# Fitting a minibinder to a strand edge and a helix face

An exposed strand edge offers backbone groups that need precisely placed hydrogen-bond partners, while nonpolar side chains beside it need a close-fitting cover. This site on a DUF2977 domain-containing protein from Limosilactobacillus posed both problems, across a surface of strands, tyrosine-bearing loops and a helix.

Target sequence: MKAFMYDQHYGYLLAEIEVADANNLPPYATIVAPDPTKSYQKFNGTEWVGGMDNATFQQQVAASIAQQQANIKPSEGQQLLMAQQTNITQLQKTVMAQQANLTQMQKMIMKQQATITDLKKGSN

Starting minibinder, 93 residues: GYDYNAPIPFEAEKDLRGIYTVRAGDLRMRVSIHEIKDPDDPDGKLLYFSVEEVPKSMSREDAIRLALSFLRRFLAENPDAKATMDMAGVLSQ

The two are predicted to dock like this:
Amino acid sequence: MKAFMYDQHYGYLLAEIEVADANNLPPYATIVAPDPTKSYQKFNGTEWVGGMDNATFQQQVAASIAQQQANIKPSEGQQLLMAQQTNITQLQKTVMAQQANLTQMQKMIMKQQATITDLKKGSN
Amino acid sequence: GYDYNAPIPFEAEKDLRGIYTVRAGDLRMRVSIHEIKDPDDPDGKLLYFSVEEVPKSMSREDAIRLALSFLRRFLAENPDAKATMDMAGVLSQ
Repeated sequence: MKAFMYDQHYGYLLAEIEVADANNLPPYATIVAPDPTKSYQKFNGTEWVGGMDNATFQQQVAASIAQQQANIKPSEGQQLLMAQQTNITQLQKTVMAQQANLTQMQKMIMKQQATITDLKKGSN
Repeated sequence: GYDYNAPIPFEAEKDLRGIYTVRAGDLRMRVSIHEIKDPDDPDGKLLYFSVEEVPKSMSREDAIRLALSFLRRFLAENPDAKATMDMAGVLSQ
């Protein structure tokens, strides 16, 4: 049969266990079942009291899980990878800027060559 | 009968997610701990112990005993805390 172990000081549910009968209960256990529609009930020696609706309880558990996940720090390998991605992006920007500078230099060279050609014509 | 209250010596390590791996020889489980707001005791530290990842080869009795051993040591180290525990989802597998 099922029995329910509770905390000595506060009475909160700790575990469901199997026992042979009601005369073989371990200390701080009862055959009185808690209300299945509630969570966080306390056993007062006779009955389960208090608690919160299962839906409210699940909302708080979900919020705790979300906060724990938000506090996860990247592993050392993930941190190194993120730093390397940043470096790659900066290198790509530098290469694009160098290509733009080379294009401008090519345009300036072509303009200078045209000027040289015009000067040669005038001195014919 | 089985003595659910007999402590099992164990080691526990907390991962980056805040989840504990609890080991005692070949016995192991994962336990997450969540703080729950108790509207009737705003100054109290109300904790929910959720047992996860119990190997199917591990007996129900050993899982409960290991979980209780962990919970009770945790509460001894945190005397202002109150806790409940849930193993039903894991043990019904």

All structures and binding effects described here, however plausible, were computed rather than measured. Each trial edited the working design, meaning the best binder so far, and was compared with it.

## Trial 1: tyrosine 48 to alanine, serine 50 to leucine

On the binder's fourth strand, Tyr48 lay against target Phe57 and Val61, while Ser50 had no steady partner. Once these edits were introduced, the design became a tighter predicted binder, and both were carried forward.

Ala48 still touched target Phe57, while Leu50 and binder His34 met target Val61. Redistributing the bulk may have fitted the helix better, though neither edit was tested alone.

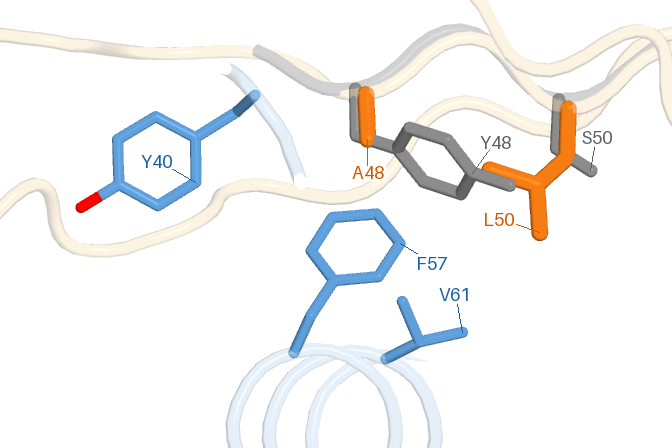
Tyrosine 48 to alanine and serine 50 to leucine, with old side chains gray, new ones orange, and target Tyr40, Phe57 and Val61 blue. These views use one predicted model apiece and draw its polar contacts as dashes; the text follows the consensus of the predictions, so the two can differ.

## Trial 2: asparagine 5 to leucine, threonine 84 to alanine

Binder loop residue Asn5 grazed target Met5, Pro26 and Pro27. Thr84, on the binder's fifth strand, hydrogen-bonded to the target's Leu13 backbone and touched its Tyr40. With these edits, the binder was predicted to hold the target far more loosely, and they were dropped.

Leu5 met target Met5 and Pro26, and Ala84 met target Tyr12 and Tyr40. Alanine lacks a hydroxyl, so the lost hydrogen bond was a likely cost.

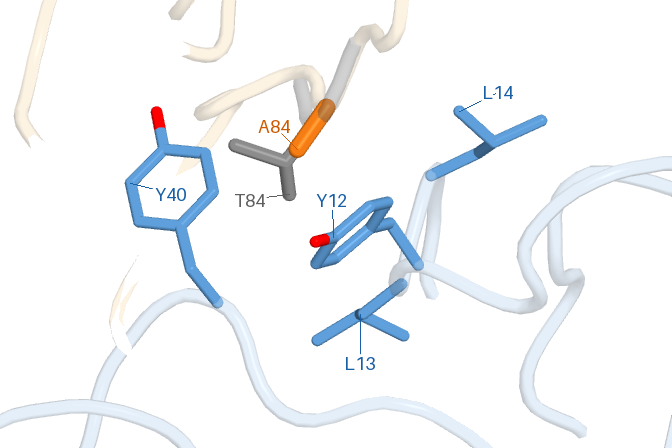
Threonine 84 to alanine, with target Tyr12, Leu13, Leu14 and Tyr40.

## Trial 3: tyrosine 4 to alanine, lysine 37 to tyrosine

In the binder's loops, Tyr4 covered target Met5 and Ile17, and the Lys37 backbone hydrogen-bonded to target Gln60. The computed verdict was reduced binding, so the working design stood.

Tyr37 preserved the backbone bond, but Ala4 reached only target Met5. Uncovering the nonpolar Ile17 beside it probably contributed.

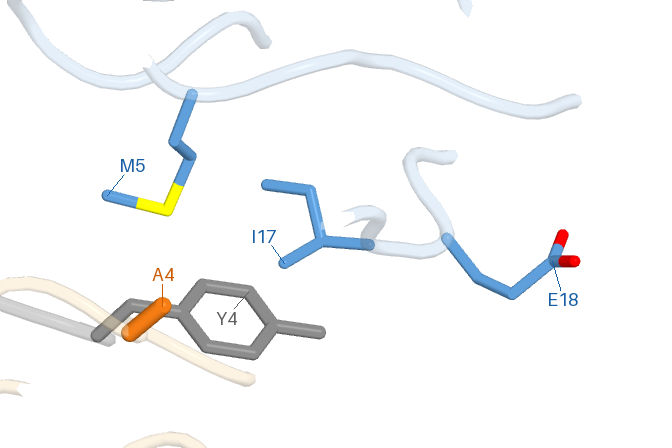
Tyrosine 4 to alanine, with target Met5, Ile17 and Glu18.

## Trial 4: isoleucine 36 to leucine, leucine 68 to arginine

Binder loop residue Ile36 touched target Phe57 and Gln60, and Leu68, on the binder's helix, rested on target Met5 and Leu14. Predicted affinity was severely compromised, and neither edit was kept.

Both new residues retained those partners, and Leu36 added target Tyr40, but binder Asp38 lost hydrogen bonds to target Tyr12 and Tyr40. Pressing arginine's charge against a nonpolar patch was the likelier problem.

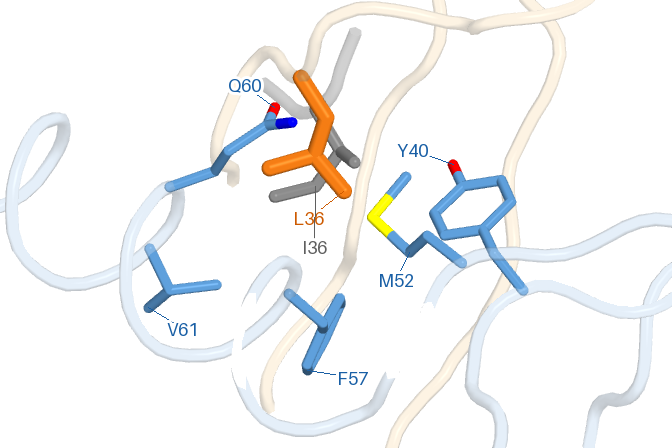
Isoleucine 36 to leucine, with target Tyr40, Phe57 and Gln60.

## Trial 5: leucine 46 to glycine, methionine 87 to tryptophan

Leu46, on the binder's fourth strand, contacted target Tyr12 and Tyr40, while binder loop residue Met87 only brushed target Leu14. The modelled binding verdict was a large improvement, and both edits entered the working design.

Gly46 scarcely reached target Tyr40, and Trp87 hydrogen-bonded to the target's Leu14 backbone. Binder Asn5 and Lys82 gained hydrogen bonds to target Pro27 and Tyr40, respectively. Tryptophan may have secured the strand edge while glycine made room to settle, but their contributions could not be separated.

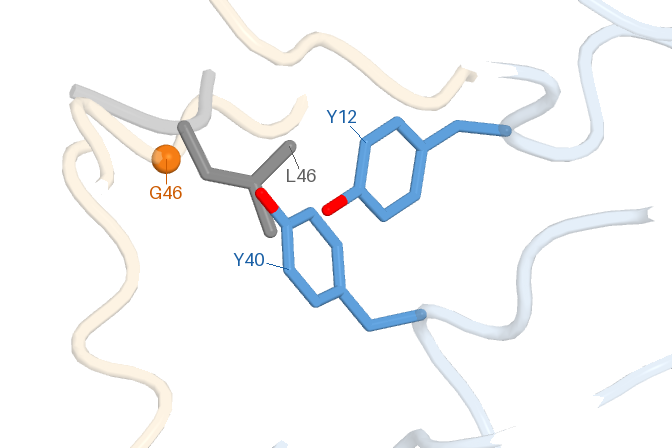
Leucine 46 to glycine, with target Tyr12 and Tyr40.

## Trial 6: leucine 68 to alanine, aspartate 80 to tyrosine

Binder Leu68 sat against target Met5 and Leu14, and binder loop residue Asp80 skimmed target Tyr10. The takeaway was that predicted binding deteriorated, so the pair was discarded.

Ala68 kept only a faint contact with target Met5, and Tyr80 engaged no more than aspartate had. The shorter helix side chain probably left the nonpolar patch underfilled.

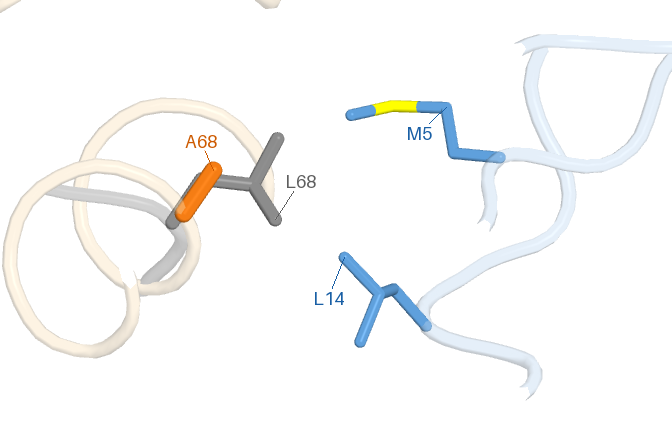
Leucine 68 to alanine, with target Met5 and Leu14.

## Trial 7: tyrosine 4 to phenylalanine, alanine 83 to lysine

Binder Tyr4 lay over target Met5 and Ile17, and Ala83, on the binder's fifth strand, lightly touched target Tyr12 and Leu14. Once edited, the design became a far weaker binder in the prediction and was set aside.

Phe4 kept both partners, but Lys83 found no stable one. The binder shifted, and its helix lost contacts with target Ile17 and Leu14. A long, charged lysine may not have fitted, although the missing tyrosine hydroxyl could also have mattered.

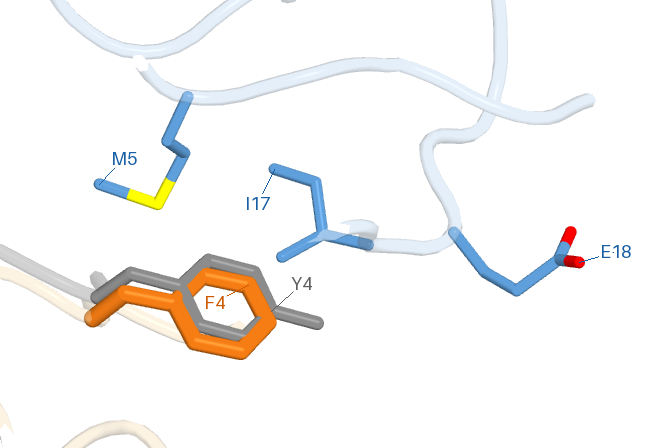
Tyrosine 4 to phenylalanine, with target Met5, Ile17 and Glu18.

## Trial 8: methionine 85 to tryptophan, tryptophan 87 to valine

Met85, on the binder's fifth strand, paired backbone to backbone with target Leu13 and touched target Leu14, whose backbone bonded to binder Trp87. As for these edits, the binder was expected to grip far more loosely, and neither was retained.

Trp85 preserved methionine's contacts, whereas Val87 leaned on target Leu13 without the hydrogen bond. That loss, crowding at position 85, or both could explain the result.

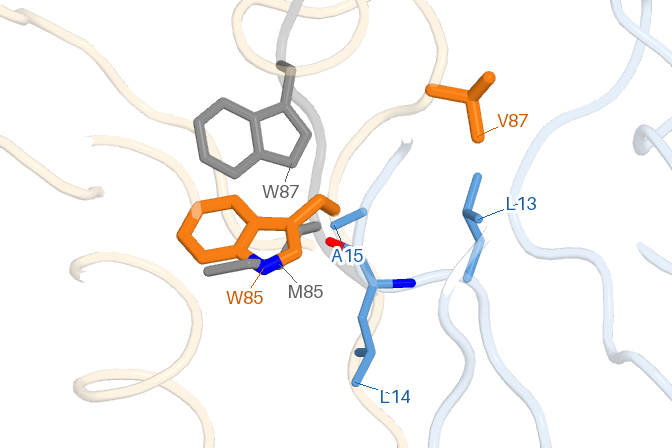
Methionine 85 to tryptophan and tryptophan 87 to valine, with target Leu13, Leu14 and Ala15.

## Trial 9: leucine 75 to asparagine, lysine 82 to tryptophan

Binder helix residue Leu75 hardly reached target Asp7. Lys82, on the binder's fifth strand, lay against target Tyr10 and Tyr12, with its backbone bonded to target Tyr40. The verdict was greatly reduced predicted binding, and the edits were rejected.

Both replacements kept the same contacts, which therefore did not explain the loss.

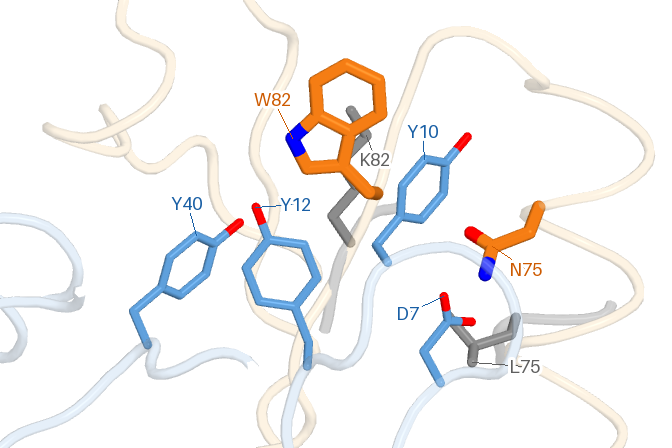
Lysine 82 to tryptophan and leucine 75 to asparagine, with target Asp7, Tyr10, Tyr12 and Tyr40.

## Trial 10: isoleucine 36 to tryptophan, alanine 83 to isoleucine

Binder Ile36 nestled among target Tyr40, Met52 and Phe57, while binder Ala83 grazed target Tyr12 and Leu14. Computed affinity was heavily compromised, leaving the working design unchanged.

Trp36 hydrogen-bonded to target Tyr40 and traded target Phe57 for Gln60, and Ile83 made only glancing contacts. Binder Thr84 also lost target Phe57, suggesting that added bulk disturbed the fit.

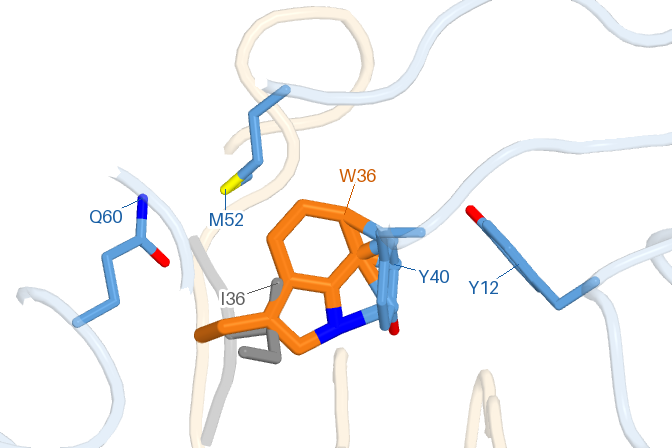
Isoleucine 36 to tryptophan, with the old binder overlaid on the new pose beside target Tyr12, Tyr40, Met52 and Gln60.

## Trial 11: leucine 16 to glutamate, arginine 60 to lysine

Binder loop residue Leu16 brushed target Ile72, and binder helix residue Arg60 hydrogen-bonded to the target's Glu16 backbone. Predicted binding was judged about steady, and the edits were not adopted.

Neither new residue held a lasting contact, so the original interactions probably contributed little.

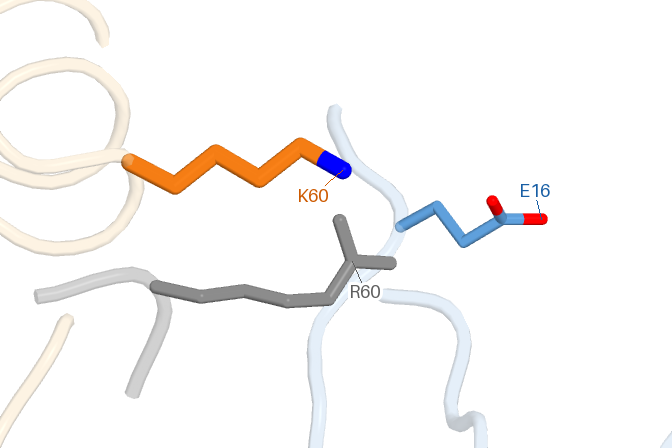
Arginine 60 to lysine, with target Glu16.

## Trial 12: asparagine 5 to leucine, isoleucine 64 to tyrosine

Binder Asn5 hydrogen-bonded to the target's Pro27 backbone, and binder helix residue Ile64 covered target Ala15 and Ile17. The upshot was that modelled binding deteriorated, and both edits were dropped.

Leu5 exchanged the bond for contact with target Met5 and Pro26, while binder Tyr4 lost target Met5. Tyr64 kept its partners and bonded to the target's Glu16 backbone in place of binder Arg60. Disruption around the binder's N-terminal loop may have outweighed the gains.

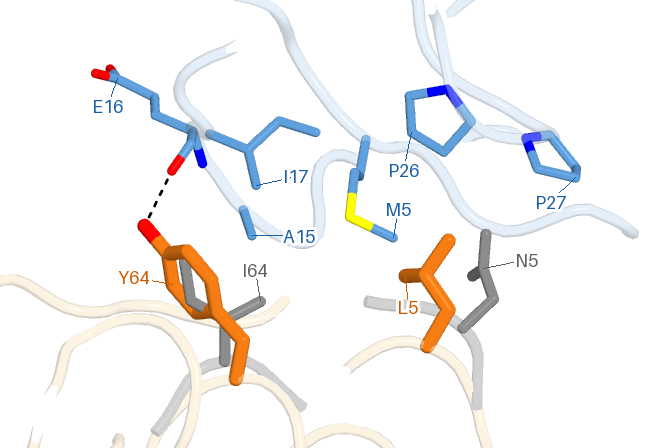
Isoleucine 64 to tyrosine and asparagine 5 to leucine, with target Met5, Ala15, Glu16, Ile17, Pro26 and Pro27.

## Trial 13: isoleucine 36 to leucine, aspartate 40 to tyrosine

Binder Ile36 touched target Tyr40, Met52 and Phe57, and binder loop residue Asp40 skimmed target Gly51. Once these edits were made, predicted binding became neither clearly tighter nor weaker, so the working design stayed.

Leu36 retained target Tyr40 and Phe57, and the new tyrosine found no steady partner. This apparent tolerance of leucine pointed toward Arg68 as the main liability in trial 4.

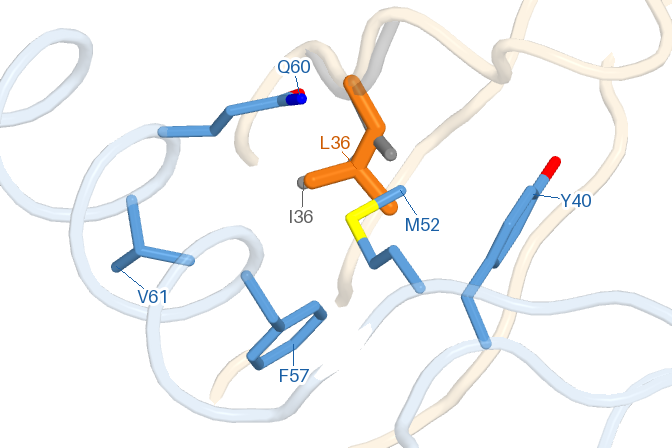
Isoleucine 36 to leucine, with target Tyr40, Met52 and Phe57.

## Trial 14: asparagine 5 to phenylalanine, alanine 48 to lysine

Binder Asn5 bonded to the target's Pro27 backbone, and binder Ala48 touched target Phe57. With this pair, the binder was predicted to bind more loosely, and it was not kept.

Phe5 met target Met5, Pro27 and Tyr28 without the hydrogen bond, and Lys48 lay on target Phe57 and Val61. Binder Ile33 also lost its bond to target Gln68. The missing bonds and a charge beside nonpolar residues were both plausible costs.

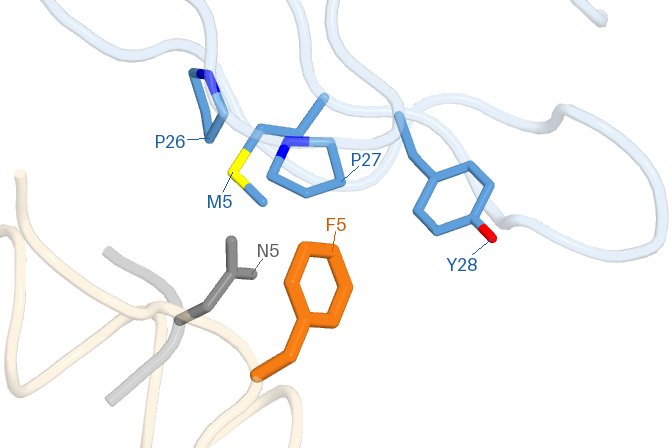
Asparagine 5 to phenylalanine, with target Met5, Pro26, Pro27 and Tyr28.

## Trial 15: arginine 60 to lysine, alanine 81 to threonine

Binder Arg60 bonded to the target's Glu16 backbone, and binder loop residue Ala81 just reached target Tyr10. The computed verdict was essentially unchanged binding, and neither edit advanced.

Lys60 again let go of the target, and Thr81 remained marginal, suggesting that both positions were peripheral.

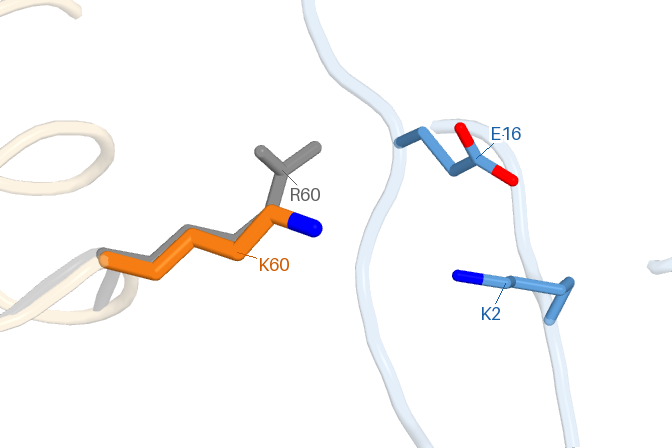
Arginine 60 to lysine, with target Lys2 and Glu16.

## Trial 16: aspartate 38 to serine, arginine 60 to histidine

Binder loop residue Asp38 rested on target Tyr40, while binder Arg60 held the target's Glu16 backbone. Predicted affinity was about unaltered, and the working design remained.

Ser38 kept its partner, His60 had no stable one, and binder Pro39 and Asp40 gained contacts with target Met52 and Gly51. Neither original charge appeared essential.

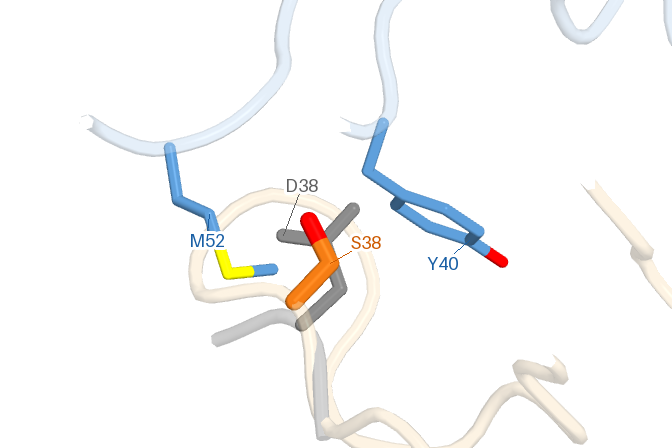
Aspartate 38 to serine, with target Tyr40 and Met52.

## Trial 17: lysine 82 to leucine, aspartate 86 to tryptophan

On the binder's fifth strand, Lys82 contacted target Tyr10, Tyr12 and Tyr40, while Asp86 touched target Phe57 and hydrogen-bonded to target Gln58. Modelled binding was judged worse, and the edits were discarded.

Leu82 preserved lysine's contacts. Trp86 touched both former partners without the hydrogen bond, and binder Asn5 lost its bond to target Pro27. These polar losses may have been responsible.

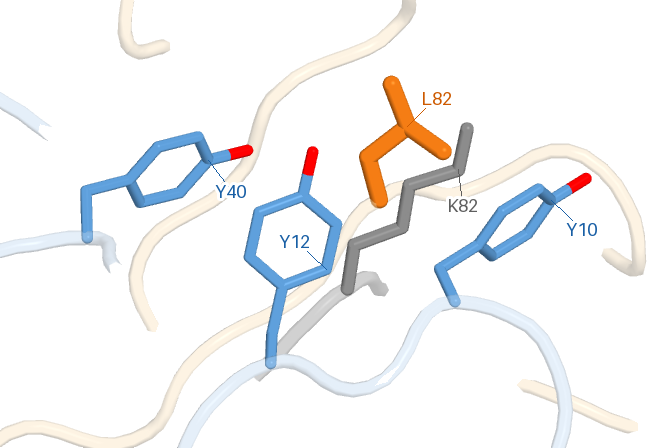
Lysine 82 to leucine, with target Tyr10, Tyr12 and Tyr40.

## The resulting design

The best design came from trial 5 and was predicted to bind far better than the start. It carried leucine 46 to glycine, tyrosine 48 to alanine, serine 50 to leucine and methionine 87 to tryptophan.

Final sequence: GYDYNAPIPFEAEKDLRGIYTVRAGDLRMRVSIHEIKDPDDPDGKGLAFLVEEVPKSMSREDAIRLALSFLRRFLAENPDAKATMDWAGVLSQ

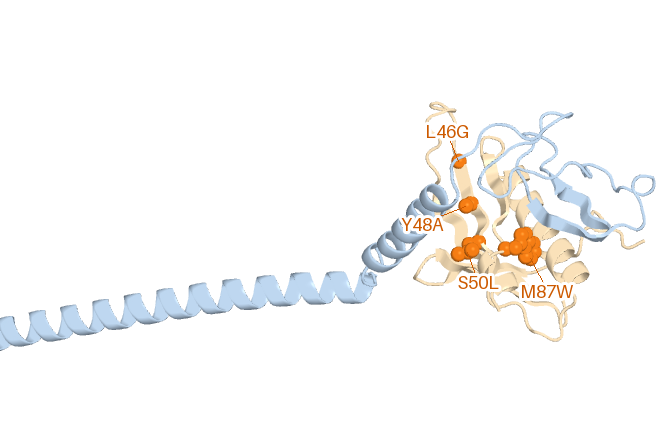
The whole final complex, with the target pale blue, the binder pale orange, and side chains that differ from the start as orange spheres.

## What this target wants from a binder

The predictions favored hydrogen bonds to the target's Leu13 and Leu14 backbone, supplied by binder Thr84, the Met85 backbone and Trp87. They also favored nonpolar cover over target Met5, Leu14 and Ile17, from the ring of binder Tyr4 and aliphatic Ile64, Leu68 and Leu71.

Toward the target's Tyr40 and helix, the favored binder had isoleucine or leucine at 36, small residues at 46 and 48, and leucine at 50. Binder His34 and the Ile33 and Lys37 backbones added hydrogen bonds there. Binder Asn5, Lys82 and Asp86 seemed worth keeping, whereas positions 16, 38, 40, 60 and 81 tolerated the changes tried.

Because edits came in pairs, these preferences remain inferences. The predictions argued against shrinking binder residues 4 or 68, adding positive charge at 48, 68 or 83, placing tryptophan at 36, 82 or 85, and trading hydrogen bonds at 5, 84, 86 or 87 for nonpolar contact.